The surface this nanobody covered on its target, a PPOX class F420-dependent oxidoreductase from an Actinomycetes bacterium, had two main parts: a loop of acidic residues followed by arginines, and a helix bearing exposed leucines.

Target sequence: MSVSSLTEERFISITTYKRDGSTASTAVWVMSDDERRLLVRTGAQTWKAKRIRRDPRVLVAASSASGKEKGPQIPGKARFLDPSEGPLVEQLADRKYGFLKKLSDGSIRLTSMIKRKQPEFVYLEITDRDEAGAEAGQQQV

Starting nanobody: EVQLVESGGGVVQPGGSLRLSCVASRINIKKHSMAWYRQTPGNQRDWLATILRNDDTYYADSVKGRFTVSRDNAKNTVYLQMNSLRPEDTALYYCRDIRRNYWGQGTLVTVSS

Folding the sequences together gives this model.
Amino acid sequence: MSVSSLTEERFISITTYKRDGSTASTAVWVMSDDERRLLVRTGAQTWKAKRIRRDPRVLVAASSASGKEKGPQIPGKARFLDPSEGPLVEQLADRKYGFLKKLSDGSIRLTSMIKRKQPEFVYLEITDRDEAGAEAGQQQV
Amino acid sequence: EVQLVESGGGVVQPGGSLRLSCVASRINIKKHSMAWYRQTPGNQRDWLATILRNDDTYYADSVKGRFTVSRDNAKNTVYLQMNSLRPEDTALYYCRDIRRNYWGQGTLVTVSS
Repeated sequence: MSVSSLTEERFISITTYKRDGSTASTAVWVMSDDERRLLVRTGAQTWKAKRIRRDPRVLVAASSASGKEKGPQIPGKARFLDPSEGPLVEQLADRKYGFLKKLSDGSIRLTSMIKRKQPEFVYLEITDRDEAGAEAGQQQV
Repeated sequence: EVQLVESGGGVVQPGGSLRLSCVASRINIKKHSMAWYRQTPGNQRDWLATILRNDDTYYADSVKGRFTVSRDNAKNTVYLQMNSLRPEDTALYYCRDIRRNYWGQGTLVTVSS
């Protein structure tokens, strides 16, 4: 089952690996640009972002907003997008989440002003972990 | 290899219009999502517009309402129609397949008063 099966979900759970091999899961928004990948925005200083920098393996599943998984976990690998790709991810999220994103972004800005810290986001691309074998069965350009 | 060749740049007055073209070879653009970027000297490339495989379009706030991305699959070509040009639109303009990190020479647009 491919991670791309989750493109229509309102939320996914992303599971990351800690150094001791245990896991942590959180619900995230998910976007798609129709390129057989999932796109995720997350805070640059979150533990999930730090874990992914060390270990790009993730598990993803359909989820409620609260993180209750609604289906099987699918193996994926996460990669940080170049910052120049962030604006597209933001526009995809704007269209998918609409006013909810406006409220969320407004809340983040308010909190940042109060704490005098600027919010920093990173953007993830999640693809199938088994993509290494794509050339064995079907040659693609 | 995939080749993308941008053209249609030139010198225009503020308020003018240009249409940029990006001709693709060795890929069928109807199966790919395509984007336009621009770059000024000493700066990072800025994303401007994307057209997805399903023809949905997305625009940076700085160009929304003035620029339109489109494509002609029969000609394997992506277009950027630029209207109401401003001096700050002066830049080297590039197209790309959004899944590939390929940059051609670009096409220069100069908007001078």

Numbering is sequential along each chain, with no antibody scheme. At the start, binder S33, L52, R53, I98 and R99 met the target's D33 to R37 loop, while binder W47, T50, T57, Y58 and Y59 lay along the helix. Nothing was measured in a lab: structures and outcomes alike came from a prediction model. Each round modified the best design so far, the incumbent.

## Round 1: positions 58 and 98

When introduced into the starting design, Y58->R and I98->L were predicted to impair binding severely. Binder Y58 had rested on target L88, Q91, L92 and R95, and I98 on target D33 and E35, but the variant could not be placed reliably. Trading an aromatic ring for a positive charge beside target R95 was a plausible cause, though neither replacement was isolated.

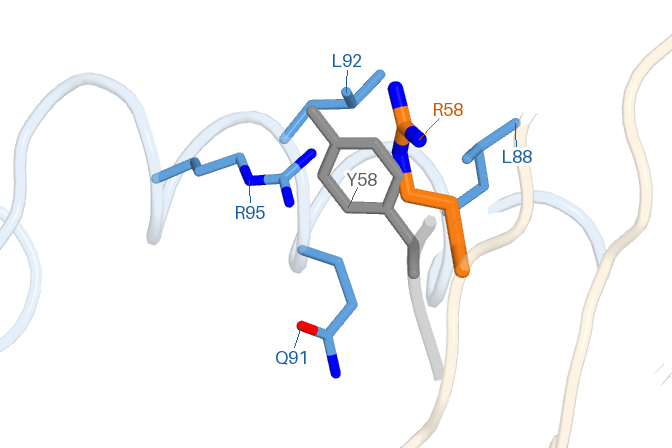
Y58->R beside target L88, Q91, L92 and R95, with the old side chain gray, the new one orange and target residues blue. Each close-up shows one of several predicted models, with close polar atoms joined by dashes; some don't hold up in repeat predictions, and the text doesn't count them.

## Round 2: positions 28, 32, 55 and 98

With N28->S, H32->R, D55->G and I98->L, the binder appeared in the model to bind far more tightly, and became the incumbent. The pose shifted: L98 still touched target D33, left E35 and hydrogen bonded through its backbone to target R36. The other new residues made no lasting contact.

Binder S33 exchanged its hydrogen bonds to target E35 for one to the D33 backbone, framework Y37 gained a hydrogen bond to target E85, and framework W47 left target Q91. The gain may have come from this overall reseating.

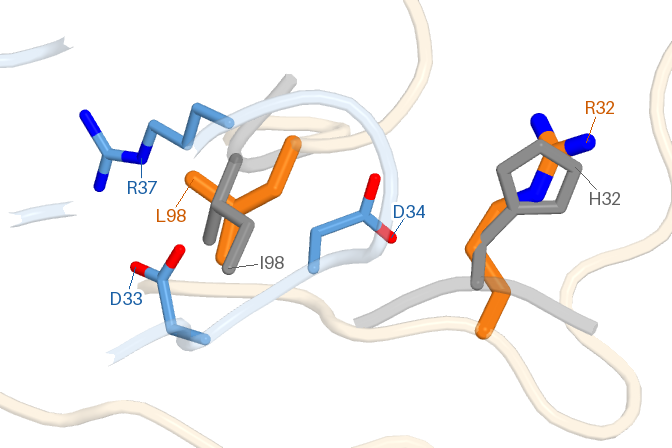
I98->L and H32->R near target D33, D34 and R37, with the old binder laid onto the new pose.

## Round 3: positions 33 and 99

Predicted engagement faded sharply with S33->G and R99->L, leaving no dependable pose. Binder S33 had bonded to the target D33 backbone, and R99 had formed a salt bridge with target D34. Removing both hydroxyl and charge probably loosened the hold on the acidic loop.

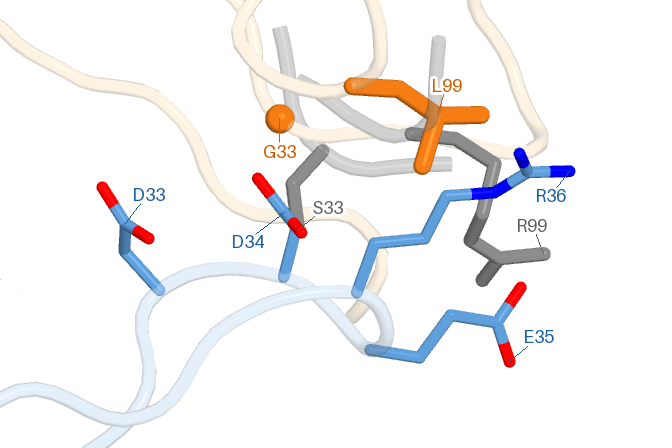
R99->L and S33->G beside target D33, D34, E35 and R36.

## Round 4: positions 53 and 58

The variant carrying R53->I and Y58->F was computed to bind more strongly than the incumbent, and replaced it. Binder F58 kept the tyrosine's helix packing without its hydrogen bond to target R95, suggesting the ring mattered more than the hydroxyl. Binder R53 had only grazed target E35, and I53 had no regular partner. Binder S33 gained a backbone hydrogen bond to target D34, while R99 lost one to target R36.

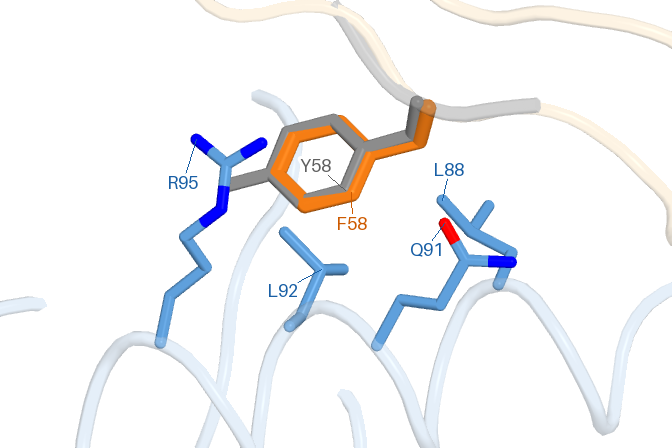
Y58->F against target L88, Q91, L92 and R95.

## Round 5: positions 32, 57, 59 and 98

In terms of predicted binding, R32->Q, T57->E, Y59->T and L98->E were a large step backward. Binder T57, Y59 and L98 had made backbone hydrogen bonds to target R95, Q91 and R36, respectively. No convincing complex emerged, perhaps partly because E98 brought a negative charge where leucine had touched target D34.

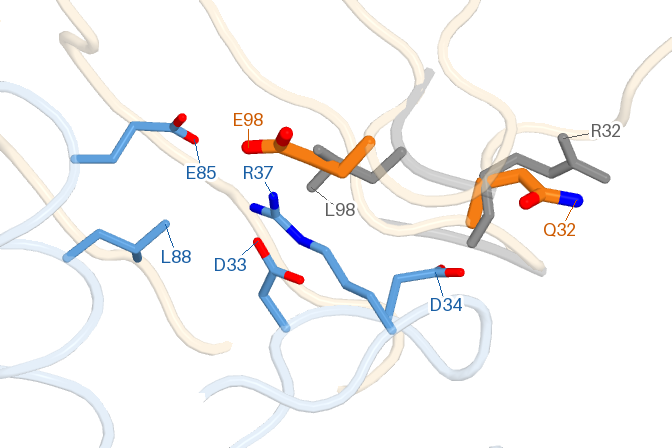
L98->E and R32->Q on the earlier pose, near target D33, D34, R37, E85 and L88.

## Round 6: positions 52, 58, 99 and 101

Introduced together, L52->N, F58->I, R99->Y and N101->W greatly impaired modelled binding. They removed the binder's ring on the helix and the charge that had paired with target D34 and E35, and altered the residues touching target D33 and R36. Any of these could explain why the model found no clear placement.

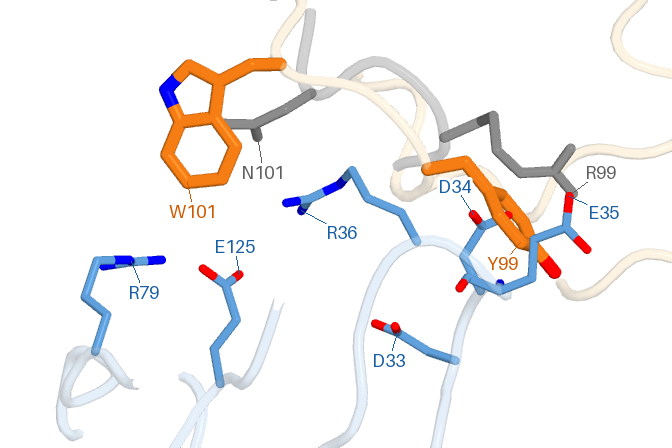
R99->Y and N101->W on the earlier pose, with target D33 to R36, R79 and E125.

## Round 7: positions 50 and 101

With T50->W and N101->W, the binder was expected to bind far less tightly. Binder T50 had just brushed target L88, and N101 had leaned on target R36. The variant's position was uncertain, possibly because at least one site lacked room for tryptophan.

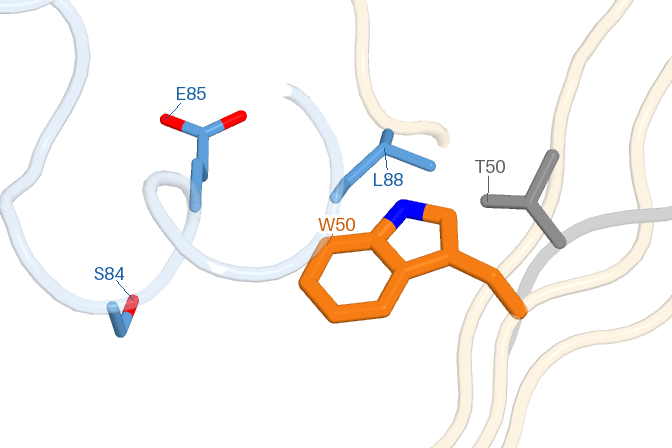
T50->W near target S84, E85 and L88.

## Round 8: positions 52 and 98

Modelled engagement fell steeply for the L52->I and L98->V variant. Binder I52 still touched target D33 and V98 touched target D34, but backbone hydrogen bonds from binder 98 to target R36 and from S33 to target D34 disappeared. Binder D97 also came near the like-charged target D34. Both new side chains branch next to the backbone, which may have disturbed the fit against the loop.

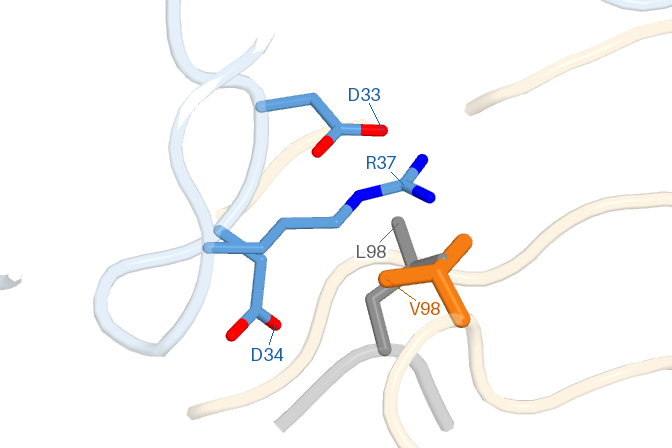
L98->V beside target D33, D34 and R37.

## Round 9: positions 33, 56, 58 and 59

The S33->R, D56->G, F58->S and Y59->S variant was predicted to bind much less strongly than the incumbent, and had no trustworthy pose. Binder D56 had formed a salt bridge with target R95, beside F58 on the helix. Glycine and serine could supply neither that charge nor that packing, and arginine may have crowded the loop where S33 had fitted.

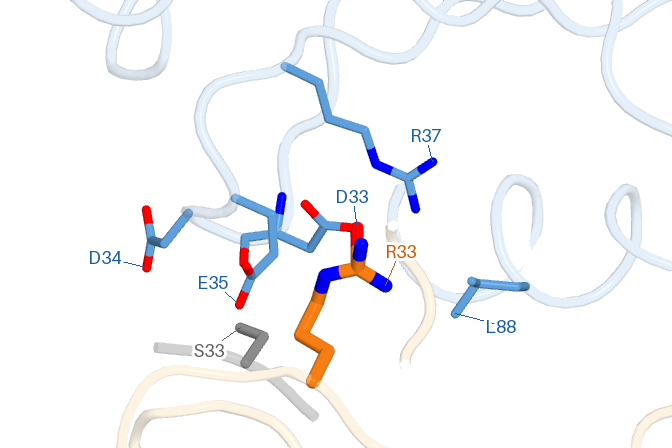
S33->R among target D33, D34, E35, R37 and L88.

## Round 10: positions 52, 57, 99 and 100

For computed binding, L52->I, T57->L, R99->N and R100->A were a major setback, with the interface left unresolved. Binder R100 had lacked a stable partner, so likelier causes were losing the R99 salt bridges to target D34 and E35, or repeating the isoleucine beside target D33.

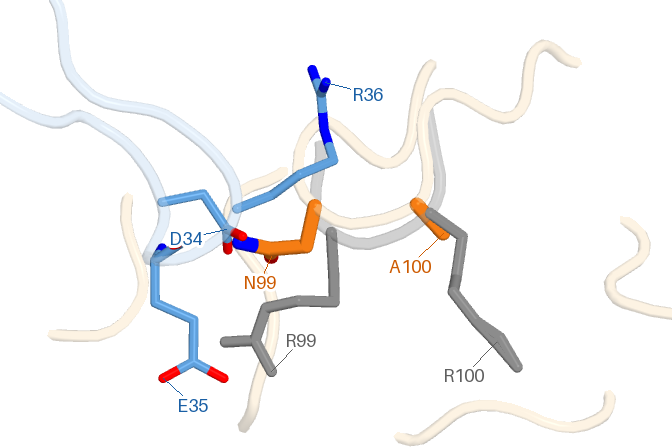
R99->N and R100->A on the earlier pose, near target D34, E35 and R36.

## Round 11: positions 32, 33, 52 and 58

Putting R32->S, S33->L, L52->F and F58->R into the incumbent badly impaired predicted binding. Binder S33 and L52, both against target D33, became bulkier, and arginine again replaced the ring beside target R95. Crowding and repulsion were both plausible, but there was no reliable structure to check.

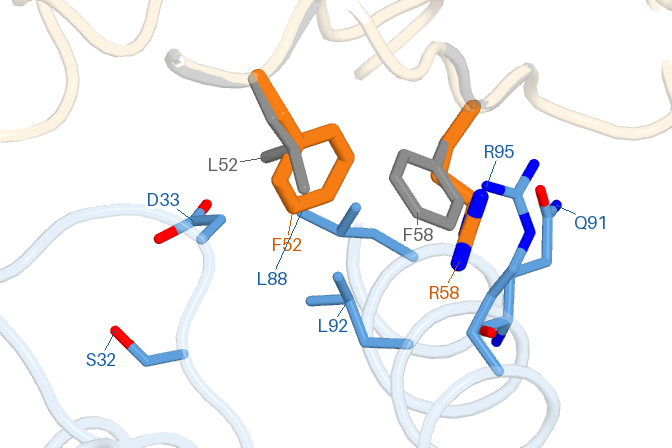
F58->R and L52->F on the earlier pose, with target S32, D33, L88, Q91, L92 and R95.

## Round 12: positions 33 and 58

With S33->Y and F58->T, the modelled binder appeared to hold far less tightly and found no settled position. Tyrosine was probably too large for the serine's place against target D33 and D34, or threonine too small to cover target L88 and L92, or both.

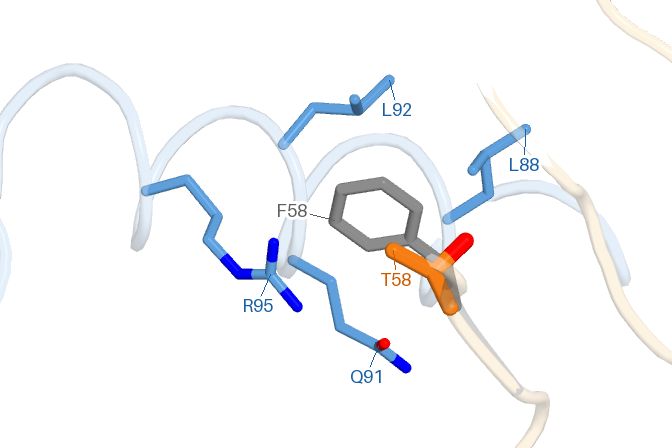
F58->T on the earlier pose, facing target L88, Q91, L92 and R95.

## Round 13: positions 57 and 100

Predicted engagement intensified for the T57->A and R100->G variant, which became the incumbent. Binder T57 had made a backbone hydrogen bond to target R95, which A57 only skimmed, and neither R100 nor G100 made steady contact. Binder S33 gained packing against target D34, but the contacts did not clearly explain the improvement.

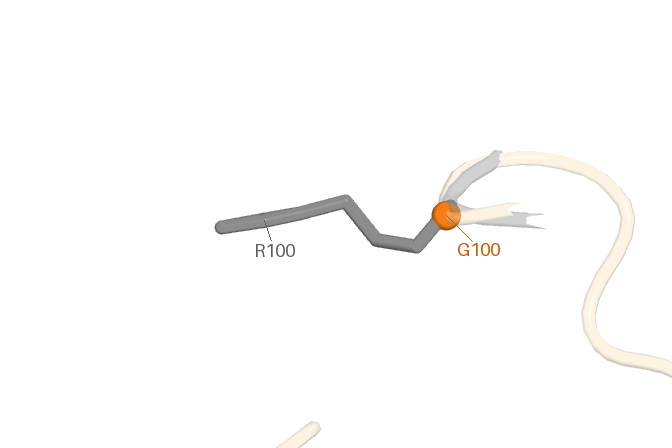
R100->G, with no target residue close enough to draw.

## Round 14: positions 33 and 58

The S33->L and F58->Y variant was computed to bind far less strongly than the incumbent, with no credible arrangement. Tyrosine had packed on the target helix in earlier incumbents, so suspicion fell mainly on leucine, which added bulk and removed a hydroxyl against target D33 and D34.

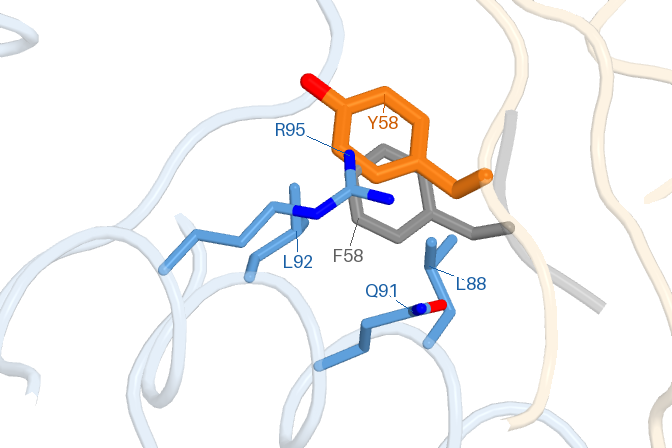
F58->Y beside target L88, Q91, L92 and R95.

## Round 15: positions 58 and 101

In terms of expected binding, F58->W and N101->K were a long step back, and the pose became indeterminate. Tryptophan may have overfilled the phenylalanine's site on the target helix, while lysine put a positive charge where binder N101 had touched target R36.

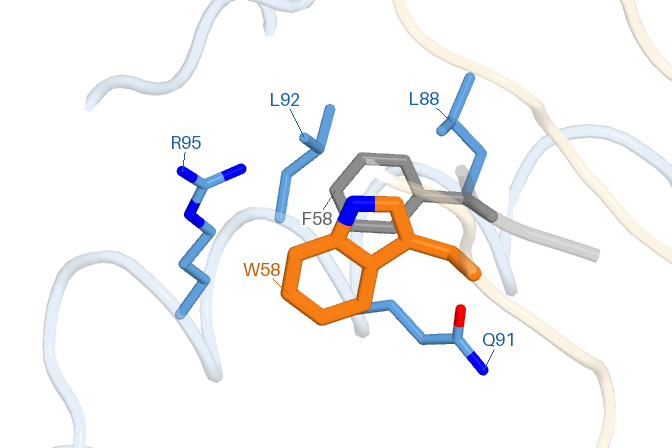
F58->W against target L88, Q91, L92 and R95.

## Round 16: positions 50 and 101

Once introduced, T50->K and N101->D strongly impaired predicted binding. Binder T50 had hardly reached the target, whereas K50 formed salt bridges with target D33 and E35 but also approached the positive R37. The pose shifted, binder D101 lost target R36, and S33 lost its hold on target D34. The new salt bridges apparently could not compensate.

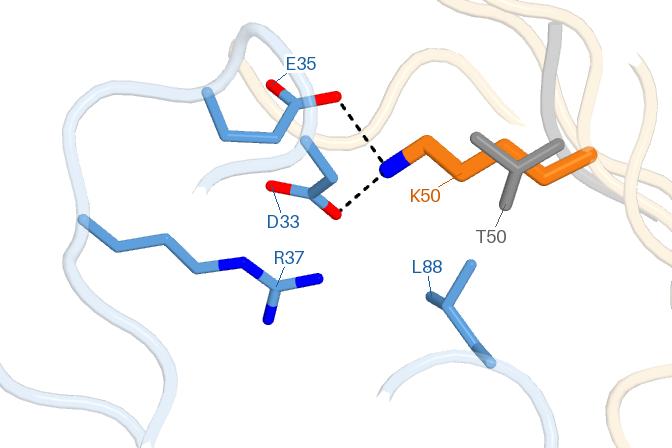
T50->K among target D33, E35, R37 and L88.

## What the predictions favored

The best design was the round 13 incumbent, predicted to bind far better than the start. It carried N28->S, H32->R, R53->I, D55->G, T57->A, Y58->F, I98->L and R100->G.

Final sequence: EVQLVESGGGVVQPGGSLRLSCVASRISIKKRSMAWYRQTPGNQRDWLATILINGDAFYADSVKGRFTVSRDNAKNTVYLQMNSLRPEDTALYYCRDLRGNYWGQGTLVTVSS

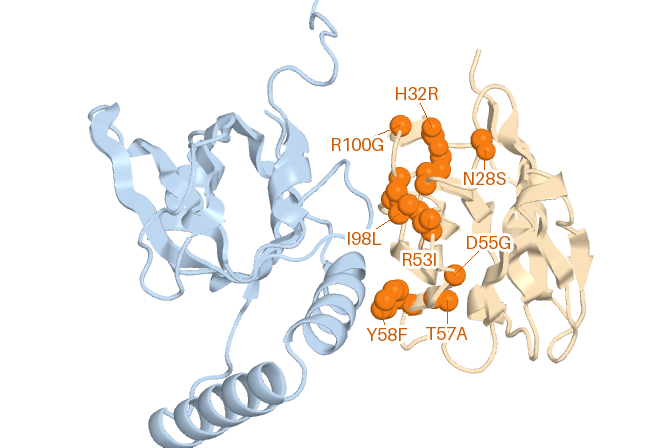
The final complex, with the target pale blue, the binder pale orange and side chains that differ from the start as orange spheres.

On the helix, the predictions favored phenylalanine at binder 58, spread across target L88, Q91, L92 and R95, with tyrosine also workable earlier. Around it, binder D56 paired with target R95 and the Y59 backbone bonded to target Q91. Binder W47 covered target P87 and L88, while binder Y37 and R96 engaged target E85, though these three were never varied.

On the loop, they favored a small hydrogen-bonding serine at binder 33, leucines at 52 and 98, arginine at 99 for target D34 and E35, and neutral asparagine at 101 beside target R36.

Because replacements always came in groups, the cautions are inferences. The predictions disfavored designs with bulk at binder 33 or 50, a nonaromatic or oversized residue at 58, branching next to the backbone at 52 and 98, no positive charge at 99, or charge or bulk at 101.